Student: Which surface of the target, a tail assembly chaperone from Actinoplanes rishiriensis, does this nanobody cover? Here are the starting sequences.

Target: MPSFSLDDIRCAAEAKYGSTDIDLGSRIVKLLNPLRLPKTRRLALVAVQEKLNTEGADQEALLSEALTLVAESSPAAKALMSAVGDDLAVLVEIFARYSEGTQAGEASPSAG

Nanobody: EVQLQESGGGLVQAGGSLRLSCAASGRARYAKFNGWFRQAPGKEREFVAEIFKLNGRTYYADSVKGRFTISRDNAKNTVYLQMNSLKPEDTAVYYCAARDLLDFEFDYWGQGTQVTVSS

This is the structural model for those sequences.
């Protein structure tokens, strides 16, 4: 009977749900796929999304909150937000790249 | 209830052009990604194009690059697909789709509009 090791399953998940890496020059900040987040942060992201779906939502504040929630750690979130500052254009471009990394249409080389 | 409604499909000769429109209502108006997919008879639905509302960044399938252009009119909550240099292999039902910023799959779908390209 076939069996599957937990390590093999873990490696498959890590490969499939990879991070989006933002190079700040001084360090790399990883933005995690939501399936790699703890449940409390996943629930917080759902709440942010629901707020974004309302009329008159403060999109900049909500995008900043979402970015903080998907970062690999609180220190990484702090470094990223410090580098972005209050530059909404940069914040939007980060989310464009984050969404590409989690999308089925992302280009990848053919591999087995 | 339908939150995305396509229009503009029809019959066109090879080499011709069509412009598809997609009007958004309800919660679909707040989606940050809008896209177009198509499905030919006997084939799986395939990605055609996508636009990120906040910065206008666009993404295209290789098979349509240079021929199709996705665009958005935020004031009208309407997304367009300009299809130029149409080929018979572009014949399909075209679906408008939308997804929220933090979703990984398109959750809002239109009913589709037929595009037929004759030789």
């Amino acid at each position: 009977m076939p069996s599957f090791s937990l390590d093999d399953i873990r490696c498959a998940a890590e490969a499939k749900y990879g991070s989006t890496d933002i190079d700040l020059g001084s360090r790399i900040v990883k933005l995690l796929n939501p399936l790699r987040l703890p449940k409390t942060r996943r629930l917080a992201l759902v709440a942010v999304q629901e707020k974004l779906n309302t009329e008159g939502a403060d999109q900049e504040a909500l995008l900043s909150e979402a970015l903080t929630l998907v970062a690999e750690s609180s220190p990484a979130a702090k470094a990223l937000m410090s580098a972005v500052g209050d530059d909404l254009a940069v914040l939007v471009e980060i989310f464009a790249r984050y969404s590409e990394g989690t999308q089925a249409g992302e280009a990848s080389p053919s591999a087995g | 209830e339908v939150q995305l409604q396509e229009s503009g499909g029809g019959l066109v000769q090879a080499g011709g052009s069509l412009r598809l429109s997609c009007a958004a209502s309800g919660r679909a108006r707040y989606a940050k990604f809008n896209g177009w997919f198509r499905q030919a008879p006997g084939k799986e639905r395939e990605f055609v194009a996508e636009i990120f509302k906040l910065n206008g960044r666009t993404y295209y399938a290789d098979s349509v690059k240079g021929r199709f252009t996705i665009s958005r009119d935020n004031a009208k909550n309407t997304v367009y697909l300009q299809m130029n240099s149409l080929k018979p292999e572009d014949t399909a039902v075209y679906y408008c789709a939308a997804r929220d910023l933090l979703d990984f799959e398109f959750d809002y779908w239109g009913q589709g509009t037929q595009v037929t390209v004759s030789s």

Tutor: A mostly helical face with adjoining loops. Every structure and outcome here is computed, not measured. Numbering is sequential along each chain, with no antibody scheme, and each variant is compared with the parent sequence, the best design so far.

Student: Does the variant with D100L and F104L, both in CDR3, bind more tightly?

Tutor: No, predicted binding is far weaker. In the parent, binder Asp100 rests against target Gln49, and Phe104 against target Pro34 and Thr102. The variant has no reliable pose, so contacts cannot explain the loss.

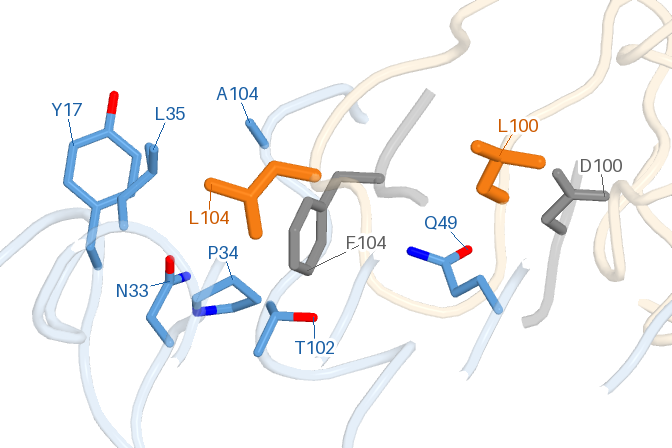
D100L and F104L near target Pro34, Gln49 and Thr102, with old side chains gray, new ones orange and target residues blue. Throughout, dashed lines are the polar contacts of just the one model drawn; the discussion ignores those that don't recur across predictions.

Student: What do D103S and F104N do to target engagement?

Tutor: Probably strengthen it. Binder position 103 has no steady contact either way. Asn104 leaves target Pro34, keeps Thr102 and forms a backbone-to-backbone hydrogen bond with target Ala104, perhaps because a smaller residue lets the loop settle closer. Both edits are carried forward.

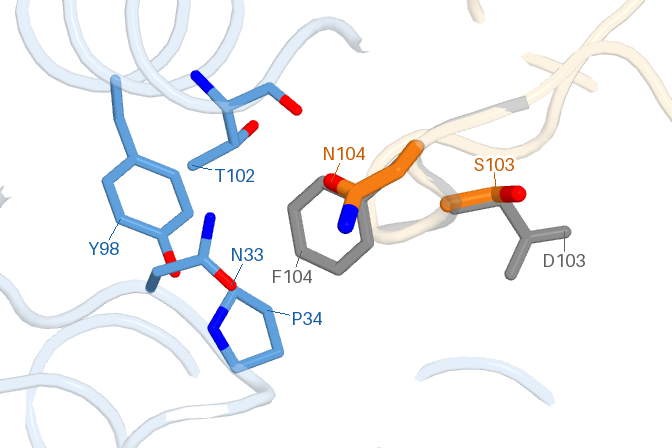
D103S and F104N near target Asn33, Pro34 and Thr102.

Student: How do F33L in CDR1 and E105G in CDR3 change affinity?

Tutor: They greatly raise predicted affinity. Leu33 touches target Ser99 as the phenylalanine did, and Gly105 grazes target Thr102 and Glu106, where the glutamate had no steady partner. Binder Arg99 gains hydrogen bonds to the target's Ser99 backbone and Thr102, so trimming side chains may give it room. Both edits stay.

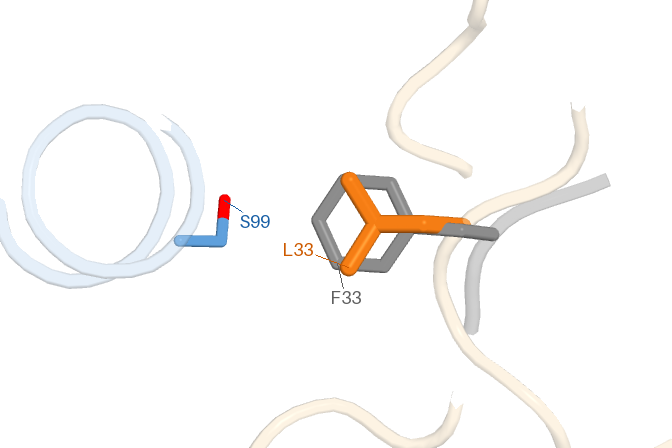
F33L beside target Ser99.

Student: Do Y30G, D100Y and L102F tighten binding?

Tutor: No, modelled binding is essentially unchanged. Gly30 gives up most of the CDR1 tyrosine's contact with target Asn53, Thr54 and Glu55. Tyr100 still meets target Gln49. Phe102 sits against the target's hydrophobic Leu45, Ala66 and Phe95, adding Tyr98 but losing Val48 and Leu52. Gains and losses may cancel; the parent stands.

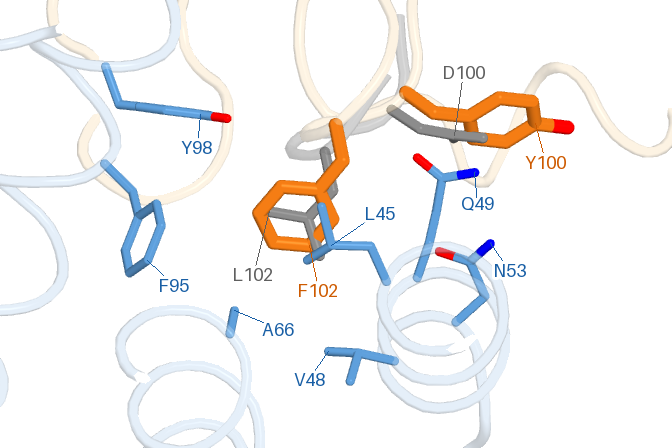
D100Y and L102F among target Leu45, Gln49, Phe95 and Tyr98.

Student: What follows for engagement from R27L and D100A?

Tutor: It is probably much weaker. In CDR1, Leu27 loses arginine's salt bridge to target Glu50 and its contact with Asn53, while Ala100 still touches target Gln49. Either edit could be responsible.

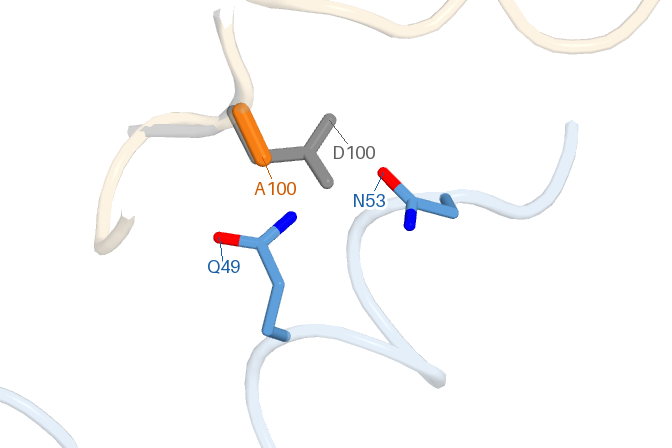
D100A near target Gln49 and Asn53.

Student: How does affinity respond to D100A, L102D and G105D?

Tutor: It is predicted to fall sharply. No dependable pose emerges, but binder Leu102 had occupied a hydrophobic patch of the target, where burying a charged aspartate would plausibly be costly.

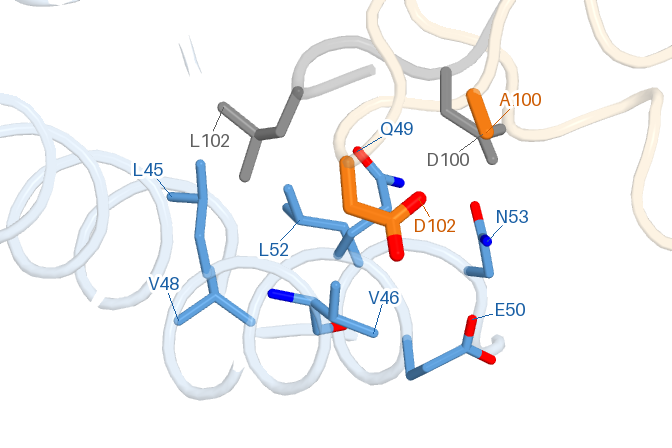
D100A and L102D, laid onto the parent's pose, near target Leu45, Val48, Gln49 and Leu52.

Student: Is binding tighter with Y30R and the CDR3 edit F106N?

Tutor: No, it is predicted to be weaker. Arg30 hydrogen-bonds to the backbone of target Asn53 but loses Thr54 and Glu55. Asn106 replaces ring packing on target Gln103 with a hydrogen bond. The new polar contacts may not repay the lost packing.

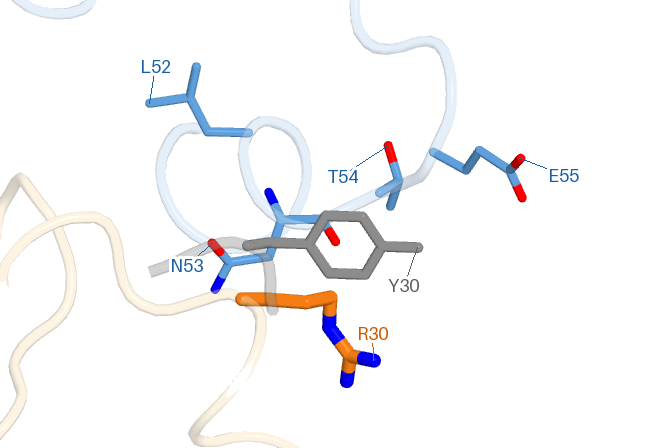
Y30R near target Asn53, Thr54 and Glu55.

Student: What should I expect from Y59L in CDR2, with D100Y and L102F?

Tutor: Probably stronger engagement. Leu59 drops tyrosine's faint contact with target Glu100. Tyr100 spans target Gln49 and Asn53, and Phe102 again reaches target Tyr98 while keeping its backbone hydrogen bond to Gln49. That aromatic pair was neutral alongside Y30G, so keeping binder Tyr30 or introducing Leu59 presumably matters. All three edits enter the parent sequence.

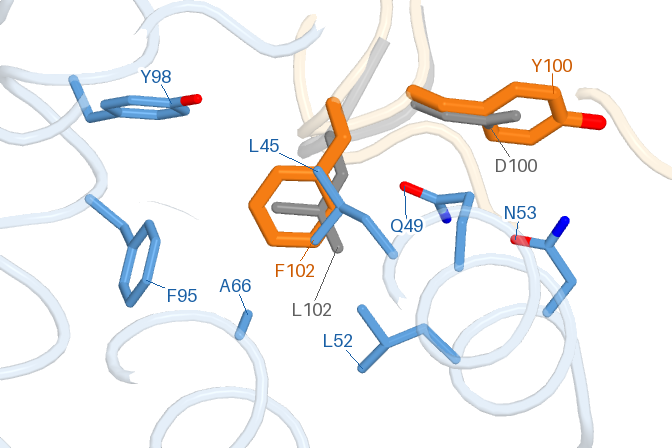
D100Y and L102F among target Leu45, Gln49, Asn53, Phe95 and Tyr98.

Student: How do L33Y, F52L and F102L affect affinity?

Tutor: They probably lower it greatly, leaving no trustworthy pose. Binder Leu33 had touched target Ser99, and Phe52 in CDR2 had covered target Val92, Phe95 and Ala96. Leucine served at binder position 102 before, so suspicion falls on the bulkier residue at 33 or the smaller one at 52.

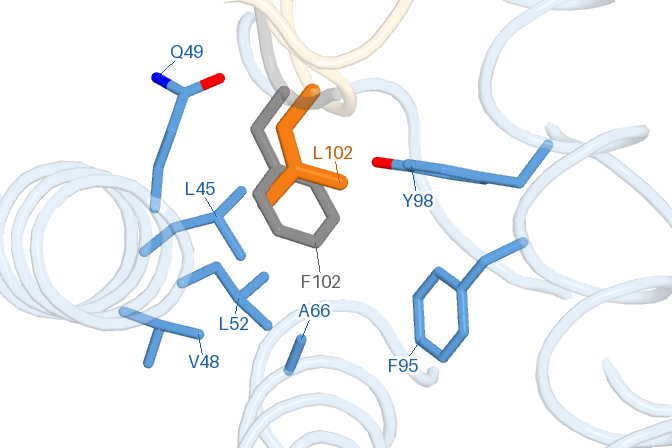
F102L among target Leu45, Ala66, Phe95 and Tyr98.

Student: Does the variant with K32Q in CDR1 and L59Y bind more tightly?

Tutor: No, computed binding is much weaker. Gln32 hydrogen-bonds to target Asn53, where lysine only brushed Leu52 and Gln59, and Tyr59 hydrogen-bonds to target Glu100. Binder Tyr30 loses its hold on target Thr54 and Glu55, but these shifts hardly explain so large a drop.

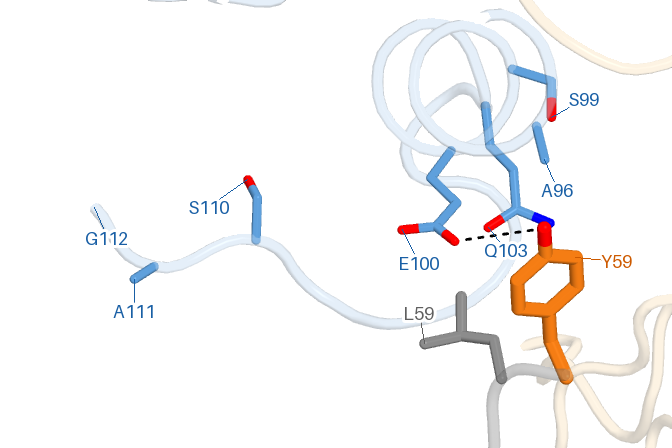
L59Y near target Ala96, Ser99, Glu100 and Gln103.

Student: What happens to engagement with Y30G and A31T?

Tutor: Probably nothing much. Gly30 again sheds the contacts with target Thr54 and Glu55 and barely reaches Asn53, while binder position 31 has no steady partner either way. The tyrosine thus looks dispensable here, though the parent is kept.

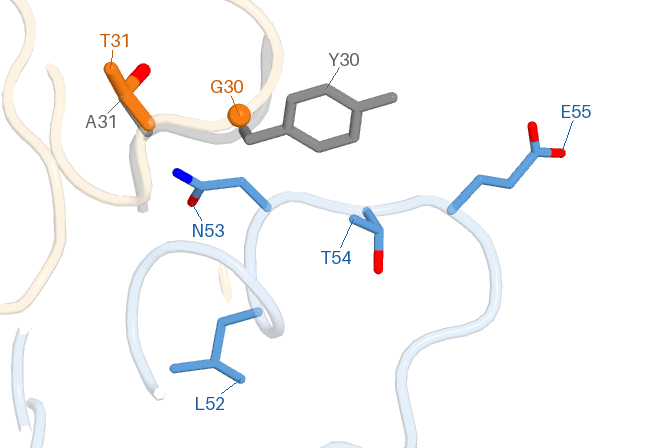
Y30G and A31T near target Asn53, Thr54 and Glu55.

Student: How do K32Q and the CDR2 edit K53R change affinity?

Tutor: They probably leave it unchanged, and neither is adopted. Gln32 now hydrogen-bonds to target Gln49, and Arg53, like the lysine, has no steady contact. Since K32Q is tolerated here, L59Y becomes the likelier cause of the earlier drop.

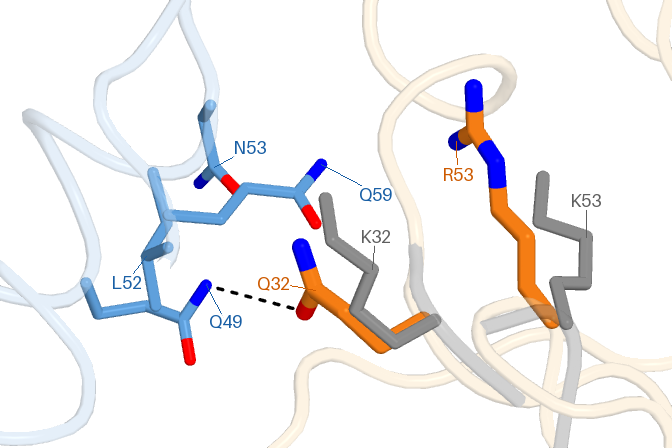
K32Q and K53R near target Gln49, Leu52, Asn53 and Gln59.

Student: Do R29E and L33P, both in CDR1, give tighter binding?

Tutor: No, modelled binding is far weaker, and the pose shifts. Glu29 forfeits arginine's salt bridge to target Glu55, and Pro33 loses target Ser99. Charge reversal near an acidic residue could hurt, as could proline's constraint on the backbone.

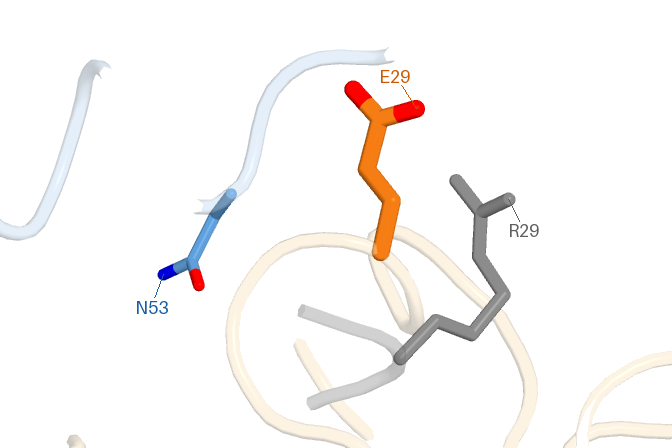
R29E near target Asn53, with the old binder laid onto the new pose.

Student: What do you predict for R27Y with N55R in CDR2?

Tutor: Much weaker engagement. Tyr27 loses the salt bridge to target Glu50. Binder Asn55 had nestled against target Val92 and hydrogen-bonded to Glu93, whereas Arg55 scarcely reaches Glu93 despite their opposite charges. It may be too long for this spot.

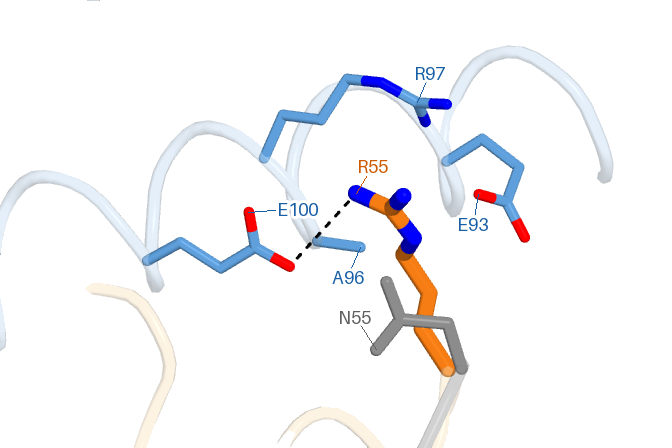
N55R near target Glu93, Ala96 and Arg97, with the old binder laid onto the new pose.

Student: What do Y30W and F102S do to affinity?

Tutor: They probably lower it greatly. The pose moves, with Trp30 lying on target Glu50 and Asn53. Ser102 touches target Arg42 and Leu45, abandoning Ala66, Phe95, Tyr98 and the backbone bond to Gln49. A small polar side chain likely cannot fill that patch, though Trp30 may contribute.

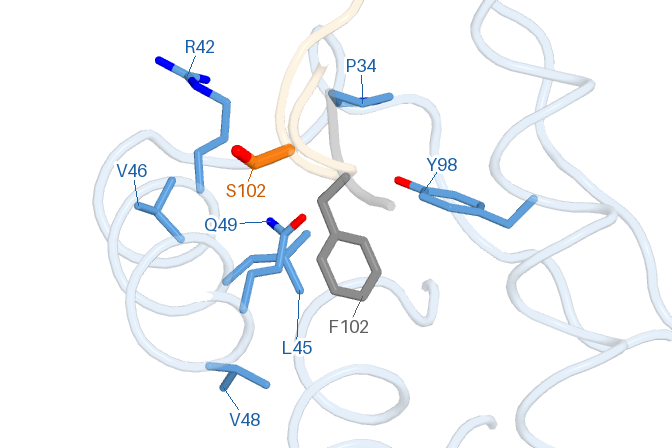
F102S near target Arg42, Leu45, Gln49 and Tyr98.

Student: Do N55I, S103Q and G105K strengthen binding?

Tutor: No, predicted binding is far weaker. Ile55 lies against target Val92, Glu93 and Ala96 but cannot make asparagine's hydrogen bond. Gln103 grazes target Thr102 as serine did, and Lys105 loses glycine's light contacts. Binder Leu101 and Phe102 both lose their backbone bonds to target Gln49, suggesting a disturbed CDR3.

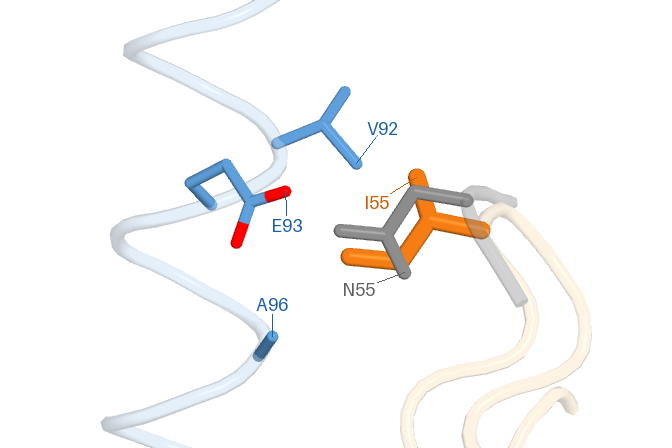
N55I beside target Val92, Glu93 and Ala96.

Student: What is the consequence of R27Q and E50Q for engagement?

Tutor: Probably no change, so the parent stays. Gln27 loses the salt bridge to target Glu50 and just brushes Asn53. The binder's own position 50, in CDR2, stays marginal near target Gln103. That bridge therefore seems optional, and its loss alone may not explain the drops with R27L and R27Y.

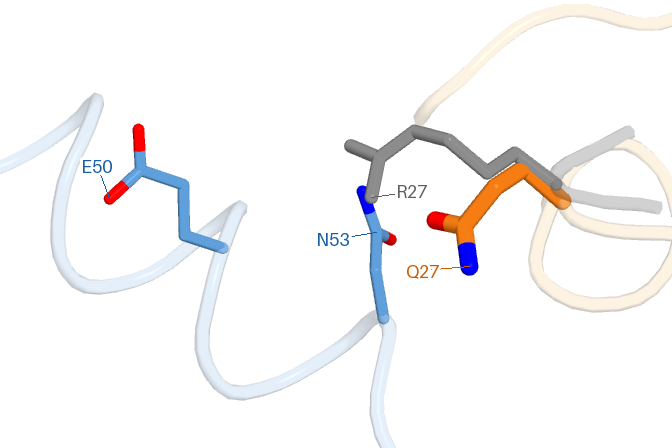
R27Q near target Glu50 and Asn53.

Student: Which design is best overall?

Tutor: The one carrying F33L, Y59L, D100Y, L102F, D103S, F104N and E105G, with a confident modelled interface and far stronger predicted binding than the start.

Final sequence: EVQLQESGGGLVQAGGSLRLSCAASGRARYAKLNGWFRQAPGKEREFVAEIFKLNGRTLYADSVKGRFTISRDNAKNTVYLQMNSLKPEDTAVYYCAARYLFSNGFDYWGQGTQVTVSS

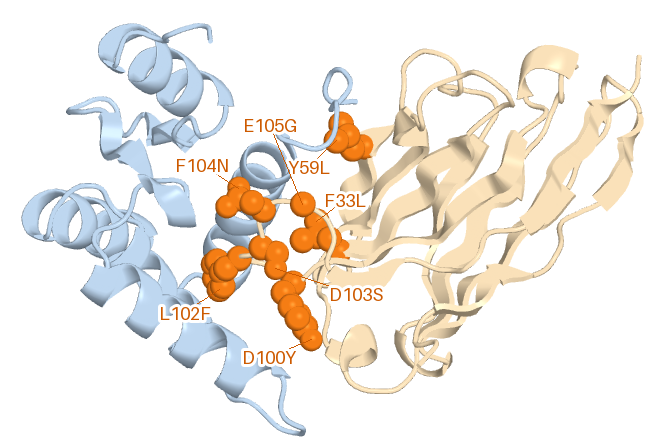
The final complex, with the target pale blue, the binder pale orange and side chains that differ from the start as orange spheres.

Student: What does this target want from a binder?

Tutor: The predictions favor phenylalanine or leucine at binder position 102, against target Leu45, Ala66 and Phe95, with the backbone of binder 101 and 102 bonded to target Gln49 and Tyr100 alongside. Binder Phe52 covers target Val92, Phe95 and Ala96, while compact, polar Asn55 meets target Glu93 and Arg99 bonds to target Ser99 and Thr102.

Around that core, they favor binder Leu33, Leu59, Ser103, Asn104 and Gly105, while the contacts of Arg27 and Tyr30 appear expendable. They argue against small polar or charged residues at binder 102, charge at 105, proline or tyrosine at 33, and replacing Asn55. Because edits always came in groups, each preference remains an inference.